# Tuning a minibinder against an Anopheles RNA methyltransferase

The target, an RNA methyltransferase from Anopheles: MGESNEQVKHGNYHNYYKFRAEDSIRADILAQHLAALWRSCEPPAGAIHLLDVGCNSGQFTAKVRQIVQQVSKGTPAVCAVGLDIDQELCERGSAEFPDIEFISGNLLEITDREEVKPMDDPIERCMKARNINQFDVICCFSVLMYVHLNGGDAGLRRVLDYLCSKGKFLIIELQSWQKYRDQVRRLKRDAGETYPQYTGLQWRGNGGALEGCITSYVQSNGMELVAESAEKTEFDRQLIFFKNKRTI

The starting minibinder, 68 residues: MIFLTFDEVFELLKENFLKKYEEEFYEDVREELEFDYGSDDEEDFKKFYAEQLYYHMKDWAERNGLSF

Backbone model:
């Protein structure tokens, strides 16, 4: 194996993107839907700012940046930021993609503060340095399951509140409930550990029940659901597109 | 080089895998059926158990470098 308990617990697989970066179904779906959604939008006055949550070592982050550049007709610069809990993956990302900023951080910890100082939030520091109040696009591709399993329903809600407050567009690829079962079993098998929050989760269930809980909550946070892909990604998942109503 | 499908690997390793994990796995799957489907029917359980075992062993096989 070679993976640590923390790598299993948070889904930080160091070889995950090795075989999937170049001609991905997810990338095609993303490009088609962004092109359609942005056809009627005014271009931003300055650069387009992108945040990729759970970026691993950055291969797909770079692809998303390229797609955003293409659909924006290449005129504004695209400034990409990758966030991952795994510091080594972020360091590899920085070495391979020097034009992308990689931040190591845990959104559950960042959002678990009653008296939050903005200087202690690495994403807020990044935004301040870039003189922005929002990212134009935030991506969460197959990462929210780990937030949910580690933080429970309450932790997931805090992270969703945070993301909705910081993005004009939020693009999500959700793991199904079966993937939650698979991950719980994987953690027990490979690390001998459990997710203490798992049995108490109220946001759960097959047949779209879990996904419905999450997407309803995002919409209650001032986001409008503007597209769901008819196609599934190579991970057998839809992409779901939200637009922040407060930024119109 | 010999290439095996997951179905072939599943059948070869099934009994040994079950011997190692079965007691805890069996209880977990029964509880999941009740929680997620509201069912205590034995035919539902047999089908669900087979499905969950397949996913669990597939995950194990993939994590151990068996591709298909």

The site centers on a helical stretch of the target, from W177 to R189, that is rich in positive charge: K179, R181, R185, R186, K188 and R189. Target Y198, T199 and the loop carrying R204 and N206 lie at one end, with target Y13 at the other. The binder meets this surface with helices 1 and 2.

All structures and binding outcomes here are computed, with no experiment behind them. Each variant is built on the current lead, the best design so far, and compared with it.

## The two ends of the interface

Taken together, Y37F/R63K appears to strongly disfavor predicted binding. In the starting binder, Y37 on helix 1 hydrogen-bonds to target N206, while R63 on helix 2 pairs with target E3 and rests against target Y13. Phenylalanine lacks tyrosine's hydroxyl, and lysine lacks arginine's flat guanidinium group. Either loss could matter, but the variant cannot be placed reliably on the target, so its contacts are unknown.

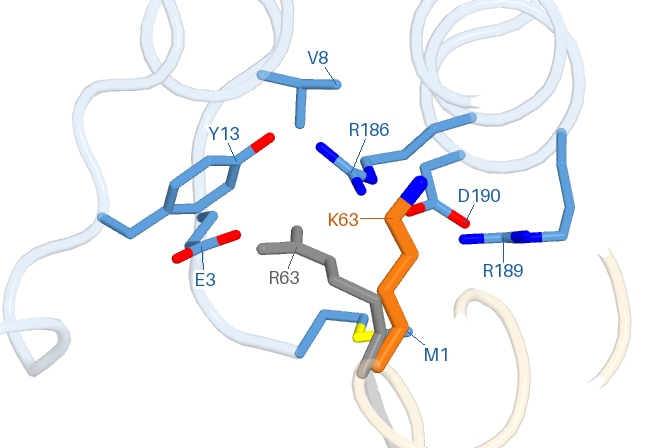
R63K laid onto the earlier pose, with the old side chain gray, the new one orange, and target residues including E3, Y13 and R186 blue. Only one of the repeated predictions is pictured each time, with dashes for its possible hydrogen bonds; some don't hold up in repeat predictions, and the text doesn't count them.

In the predictions, F17V/R63H appears to boost binding. On helix 1, F17 has no stable partner, whereas V17 lies against target R189. H63 gives up the salt bridge to target E3 but keeps target Y13, and it packs against target R186, where R63 brought a like charge close. Binder D28 also gains a salt bridge to target K188. A mostly neutral histidine plausibly eases repulsion, though either mutation could be responsible. Both carry forward in the current lead.

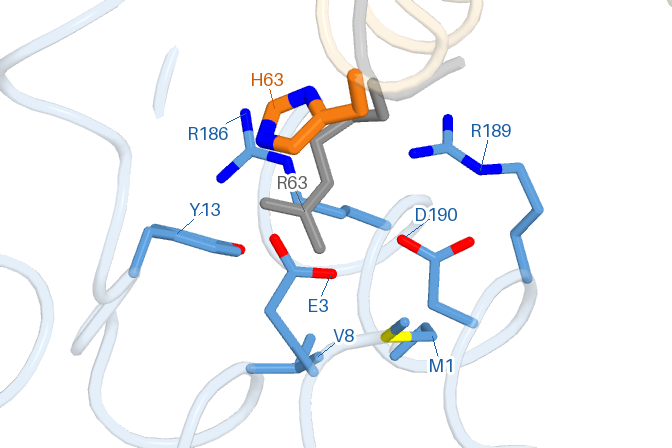
R63H beside target E3, Y13, R186 and R189.

## Helix 2 and the central arginines

The predicted complex with Q52D/H63M is likely looser than with the current lead. Binder Q52, on helix 2, hydrogen-bonds to target Q178 and R185 and packs against the latter. The shorter D52 trades this for salt bridges to target R181 and R185, while M63 keeps histidine's packing partners. Binder E24 also loses its salt bridge to target K188. Added charge may be a poor substitute for glutamine's fit, but the pair leaves the cause open.

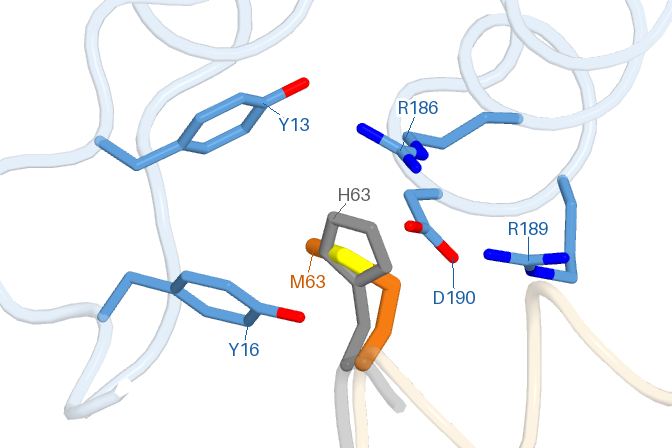
H63M beside target Y13, R186 and R189.

As a pair, Q52E/H56L appears to disfavor modelled binding. E52 forms salt bridges to target R181 and R185 in place of glutamine's hydrogen bonds. One turn along, H56 rests on target R185, whereas L56 only grazes target R189. Binder D36 also loses its links to target W177 and R181, so the new charge pairing may come at a neighbor's expense. This variant cannot separate the two mutations.

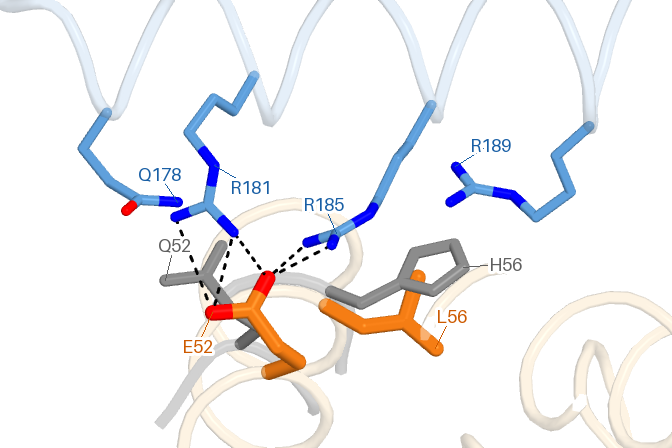
Q52E/H56L with target Q178, R181, R185 and R189.

By the calculations, V29L/Y55T appears to compromise binding severely. Position 29 on helix 1 only brushes target R185 with either side chain. On helix 2, Y55 lies against target Q178, but the small T55 scarcely reaches target Q178 or D182. Binder E24 and D28 also lose interactions with target K188. Lost aromatic packing is a reasonable suspect, as is threonine's poor fit to a helical backbone.

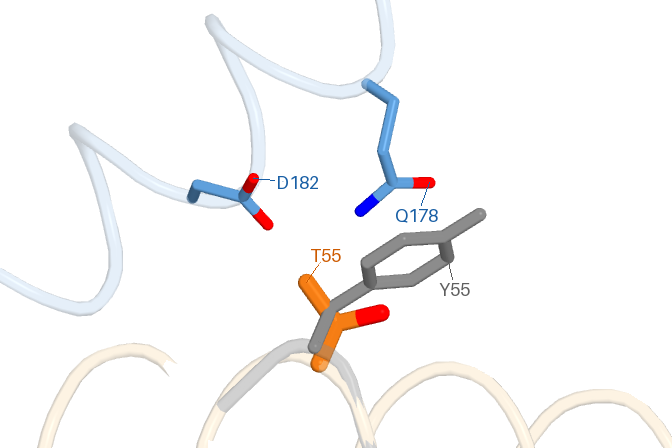
Y55T near target Q178 and D182.

With H63E, the modelled complex is likely looser than with the current lead. Glutamate gains salt bridges to target R186 and R189, but it gives up histidine's packing against target Y13 and R186 and sits close to target D190. The lost packing and nearby negative charge probably outweigh the gains: even a basic surface has acidic spots.

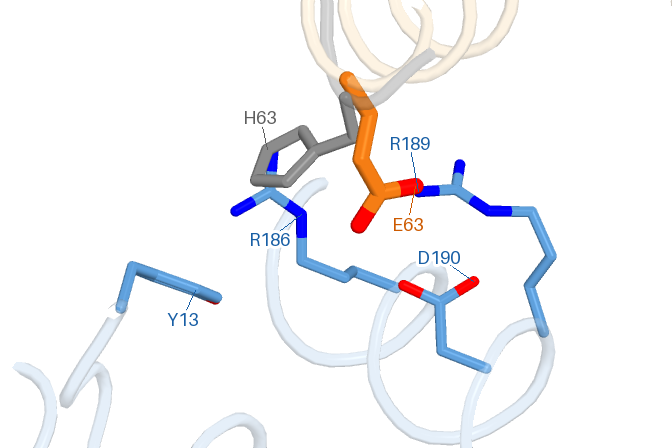
H63E among target Y13, R186, R189 and D190.

In combination, Q52S/W60F appears to disfavor predicted binding. S52 hydrogen-bonds to target R181 but no longer engages target Q178 or R185, and binder D36 loses its salt bridge to target R181. Further along helix 2, F60 packs against target R189 as tryptophan does. Serine may simply be too short, although the smaller ring at 60 could contribute.

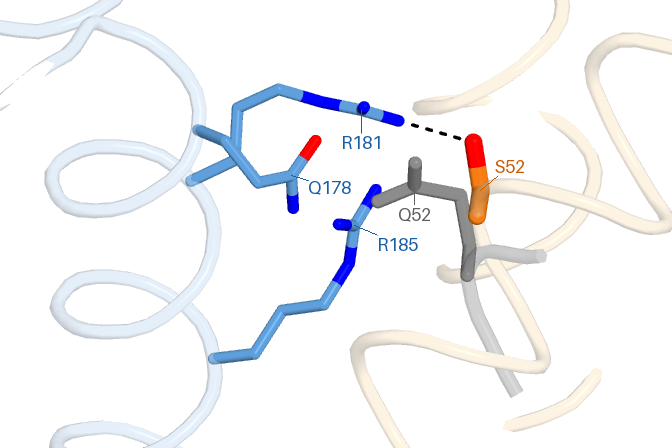
Q52S facing target Q178, R181 and R185.

## Both helices around target R181

Computationally, E32D/F48V appears to be neutral, and the current lead stays. On helix 1, D32 retains glutamate's packing against target R181 and its salt bridges to target R181 and R185. On helix 2, V48 loses the contact that F48 makes with target R181. The hydrogen bond from binder Y37 to target N206 also goes. Neither lost contact seems essential, unless a benefit from D32 masks the cost.

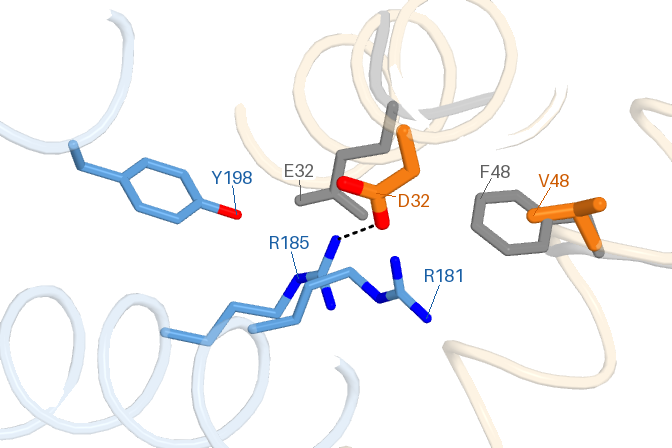
E32D/F48V with target R181, R185 and Y198.

The complex bearing Q52E alone is predicted to be looser than with the current lead. This is surprising, because E52 keeps the hydrogen bond to target Q178 and both packs and forms salt bridges with target R181 and R185. The contacts do not explain the drop. One possibility is that stripping water from a carboxylate here costs more than the ion pairs repay.

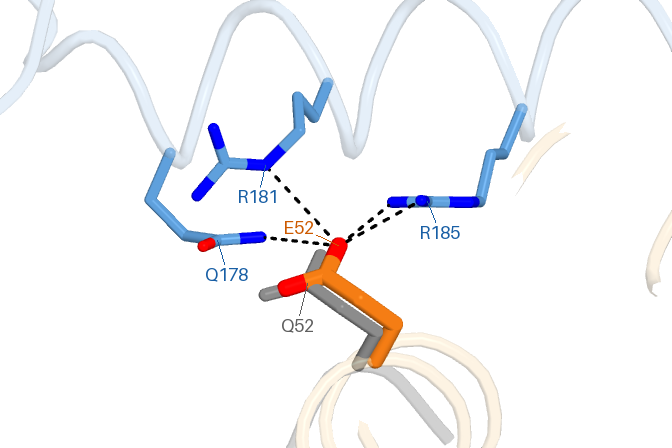
Q52E beside target Q178, R181 and R185.

Taken together, V29A/D36E appears to disfavor computed binding by a wide margin. A29 loses only a glancing contact with target R185. On helix 1, D36 hydrogen-bonds to target W177 and bridges target R181 and R204. The longer E36 keeps target R181 and reaches target N206, but lets go of the other partners. This suggests that the carboxylate needs exact placement, though alanine at 29 might also weaken the binder's own packing.

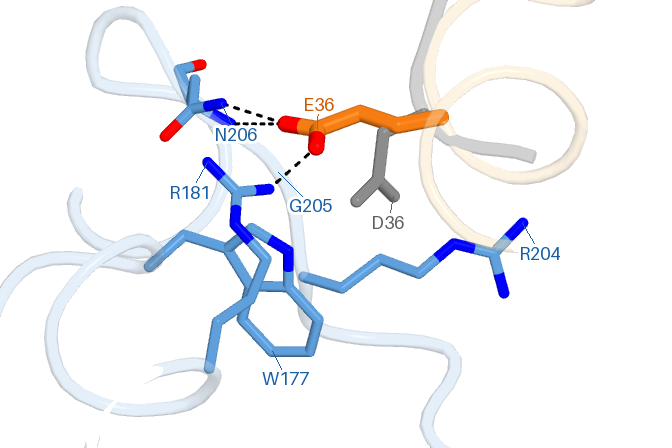
D36E among target W177, R181, R204 and N206.

In the predictions, Y21K/E32K appears to compromise binding badly. Binder Y21, on helix 1, only skims target K188 in the current lead, while E32 pairs with target R181 and R185. No dependable bound arrangement emerges for the variant. Repulsion is the natural inference, since the mutations remove an acid and add lysines opposite a positive surface.

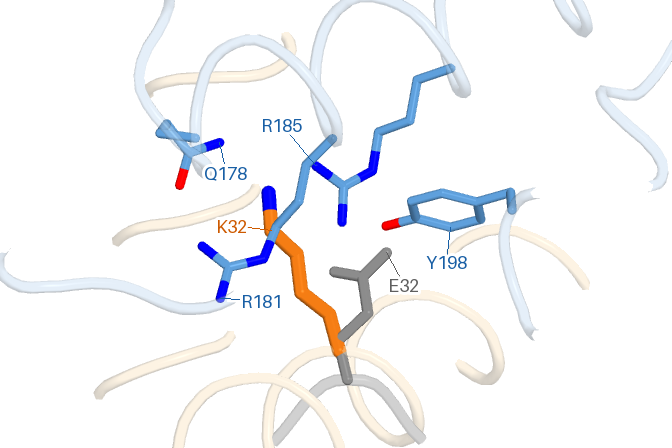
E32K laid onto the earlier pose, near target R181, R185 and Y198.

The modelled complex with Q52L/E62Y is likely far looser than with the current lead. Leucine cannot make the hydrogen bonds of Q52 to target Q178 and R185. Binder E62, on helix 2, has no lasting target contact, but replacing it removes negative charge. Both changes could hurt, and the variant's placement is too uncertain to say more.

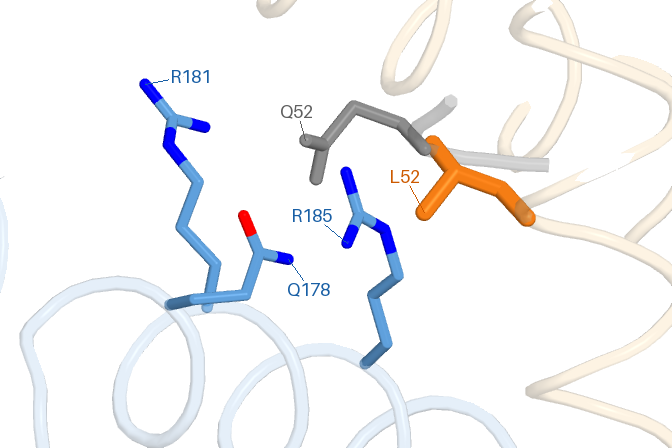
Q52L with target Q178, R181 and R185.

Taken on its own, E32M appears to disfavor predicted binding. Methionine still lies against target R181 but cannot form glutamate's salt bridges to target R181 and R185. Binder F35 picks up contacts with target W177, Y198 and R204, evidently without making up the difference. Unlike position 52, position 32 seems to benefit from a negative charge.

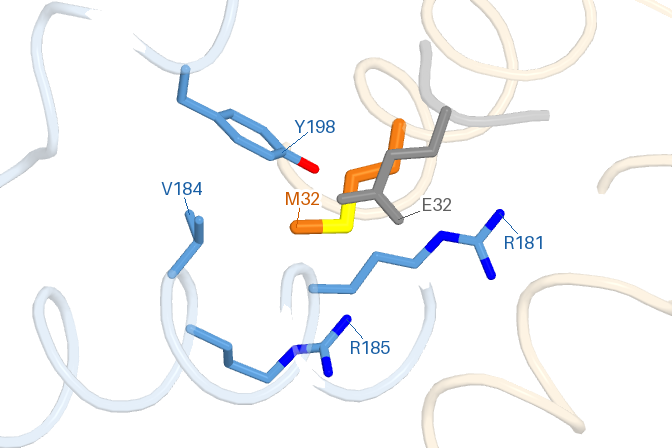
E32M beside target R181, V184, R185 and Y198.

By the calculations, F25L/F48Y appears to be neutral and is not kept. On helix 1, L25 rests on target R185 as phenylalanine does, while Y48 replaces packing against target R181 with a hydrogen bond to it. Both positions seem to allow some latitude, though opposing effects could be cancelling.

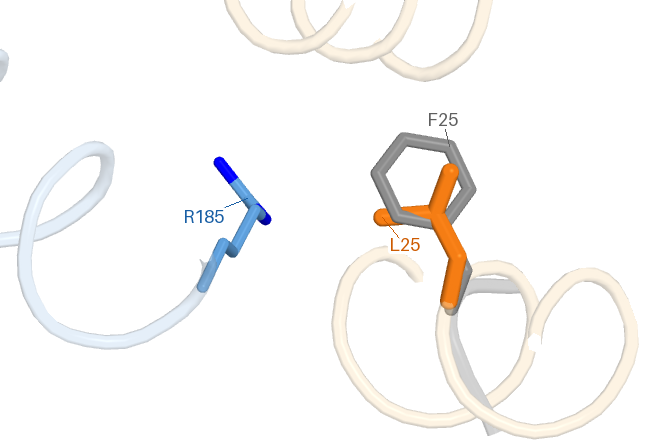
F25L against target R185.

## Helix 1 beside target Y198 and T199

The predicted complex with E32D/F35L is likely tighter than with the current lead. D32 keeps its packing against target R181 and its salt bridge to target R185, and exchanges the R181 salt bridge for packing and a hydrogen bond with target Y198. Position 35 shifts from target R204 to T199, and binder E24 loses its salt bridge to target K188. The smaller side chains may fit this corner better. Since E32D is neutral alongside F48V and neither mutation is tested alone, the credit belongs to the pair. Both carry forward.

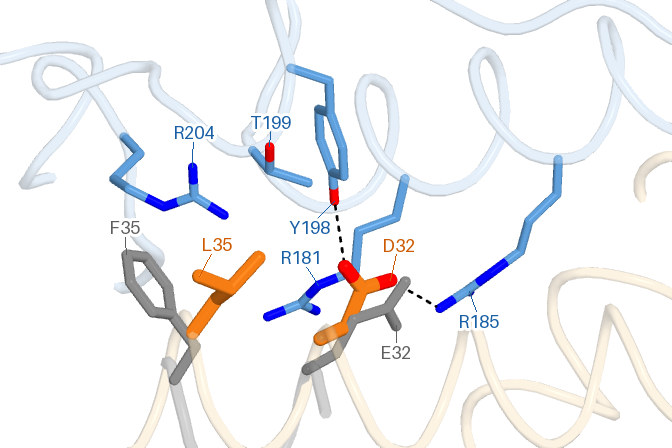
E32D/F35L with target R181, R185, Y198, T199 and R204.

## Helix 2 along target D182 and R189

As a pair, E24D/Y55R appears binding-neutral in the predictions and is not kept. The shorter D24, on helix 1, loses glutamate's packing against target K188. R55 preserves the packing against target Q178 and adds a salt bridge to target D182, but approaches the positive target K179. These effects may offset each other, and they suggest that a long side chain can stand in for the ring at 55.

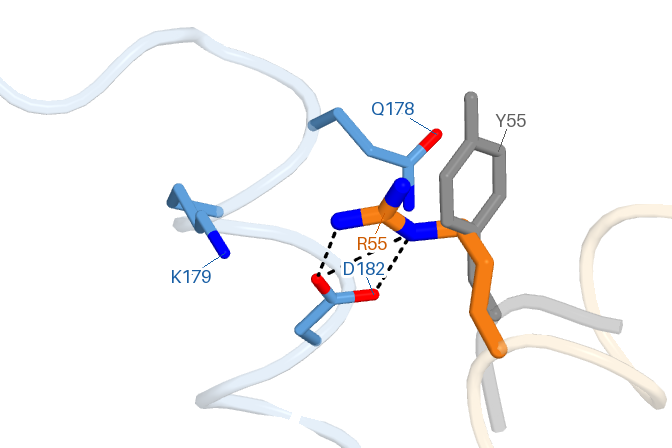
Y55R near target Q178, K179 and D182.

Computationally, F48W/D59E appears to compromise binding severely. In the current lead, F48 lies against target R181, and D59 on helix 2 pairs with target R186 and R189. The variant has no trustworthy docked structure to inspect. Both mutations keep the chemical class while adding size, so crowding or a misplaced carboxylate is possible.

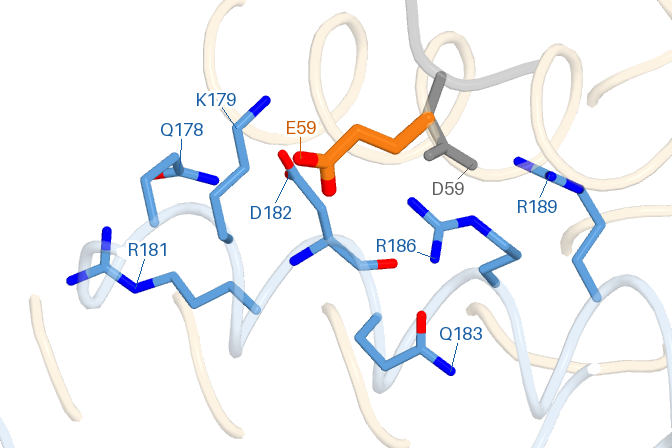
D59E laid onto the earlier pose, near target D182, R186 and R189.

With H56L, the modelled complex is likely tighter than with the current lead, and the mutation is kept. H56 packs against target R185 and R189, while L56 only grazes the latter, so direct contact does not explain the gain. Binder E62 gains a salt bridge to target K179, and binder D59 settles against target D182 despite their like charges, losing its salt bridge to target R189. Binder V17 and D32 also lose some packing. Leucine may stabilize helix 2 or let it sit differently. In hindsight, Q52E is the likelier liability in Q52E/H56L, although the background differs.

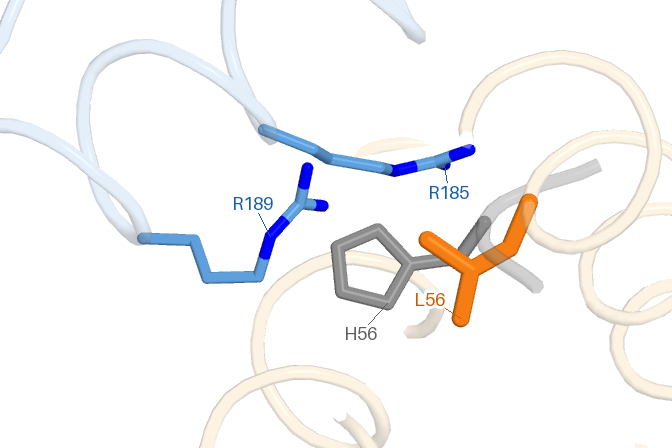
H56L beside target R185 and R189.

## The whole interface

The best design carries F17V/E32D/F35L/H56L/R63H. It has a confidently modelled interface and is predicted to bind far better than the start.

Its sequence: MIFLTFDEVFELLKENVLKKYEEEFYEDVREDLELDYGSDDEEDFKKFYAEQLYYLMKDWAEHNGLSF

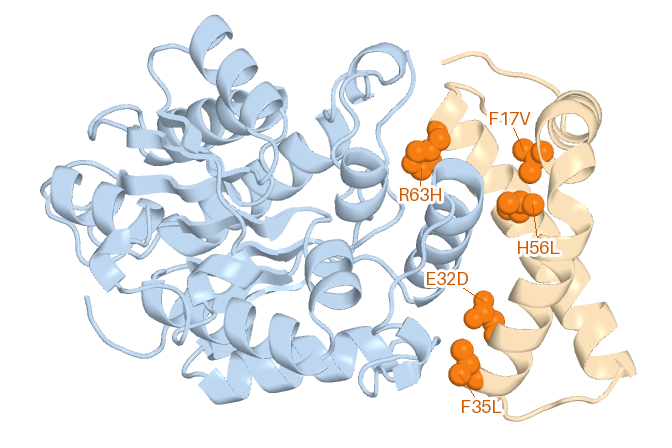
The final complex, with the target pale blue, the binder pale orange, and side chains that differ from the start as orange spheres.

On helix 1, the predictions favor well-placed short acids: D28 at target K188, D32 between target R185 and Y198, and D36 among target W177, R181 and R204. Hydrophobic side chains accompany them, with phenylalanine or leucine at 25 against target R185, and L35, favored together with D32, against target Y198, T199 and R204.

On helix 2, they favor neutral glutamine at 52 for hydrogen bonds to target Q178 and R185, a large side chain at 55 to cover target Q178, and leucine at 56. Binder D59 and E62 pair with target R186 and K179, respectively, while H63 packs against target Y13 and R186.

The predictions argue against adding acids merely because the target is basic: glutamate at 52 or 63 fares worse despite new salt bridges. They also disfavor removing the acid at 32. Evidence from paired mutations suggests avoiding lysines opposite the basic patch, a small residue at 55, and longer acids at 36 or 59.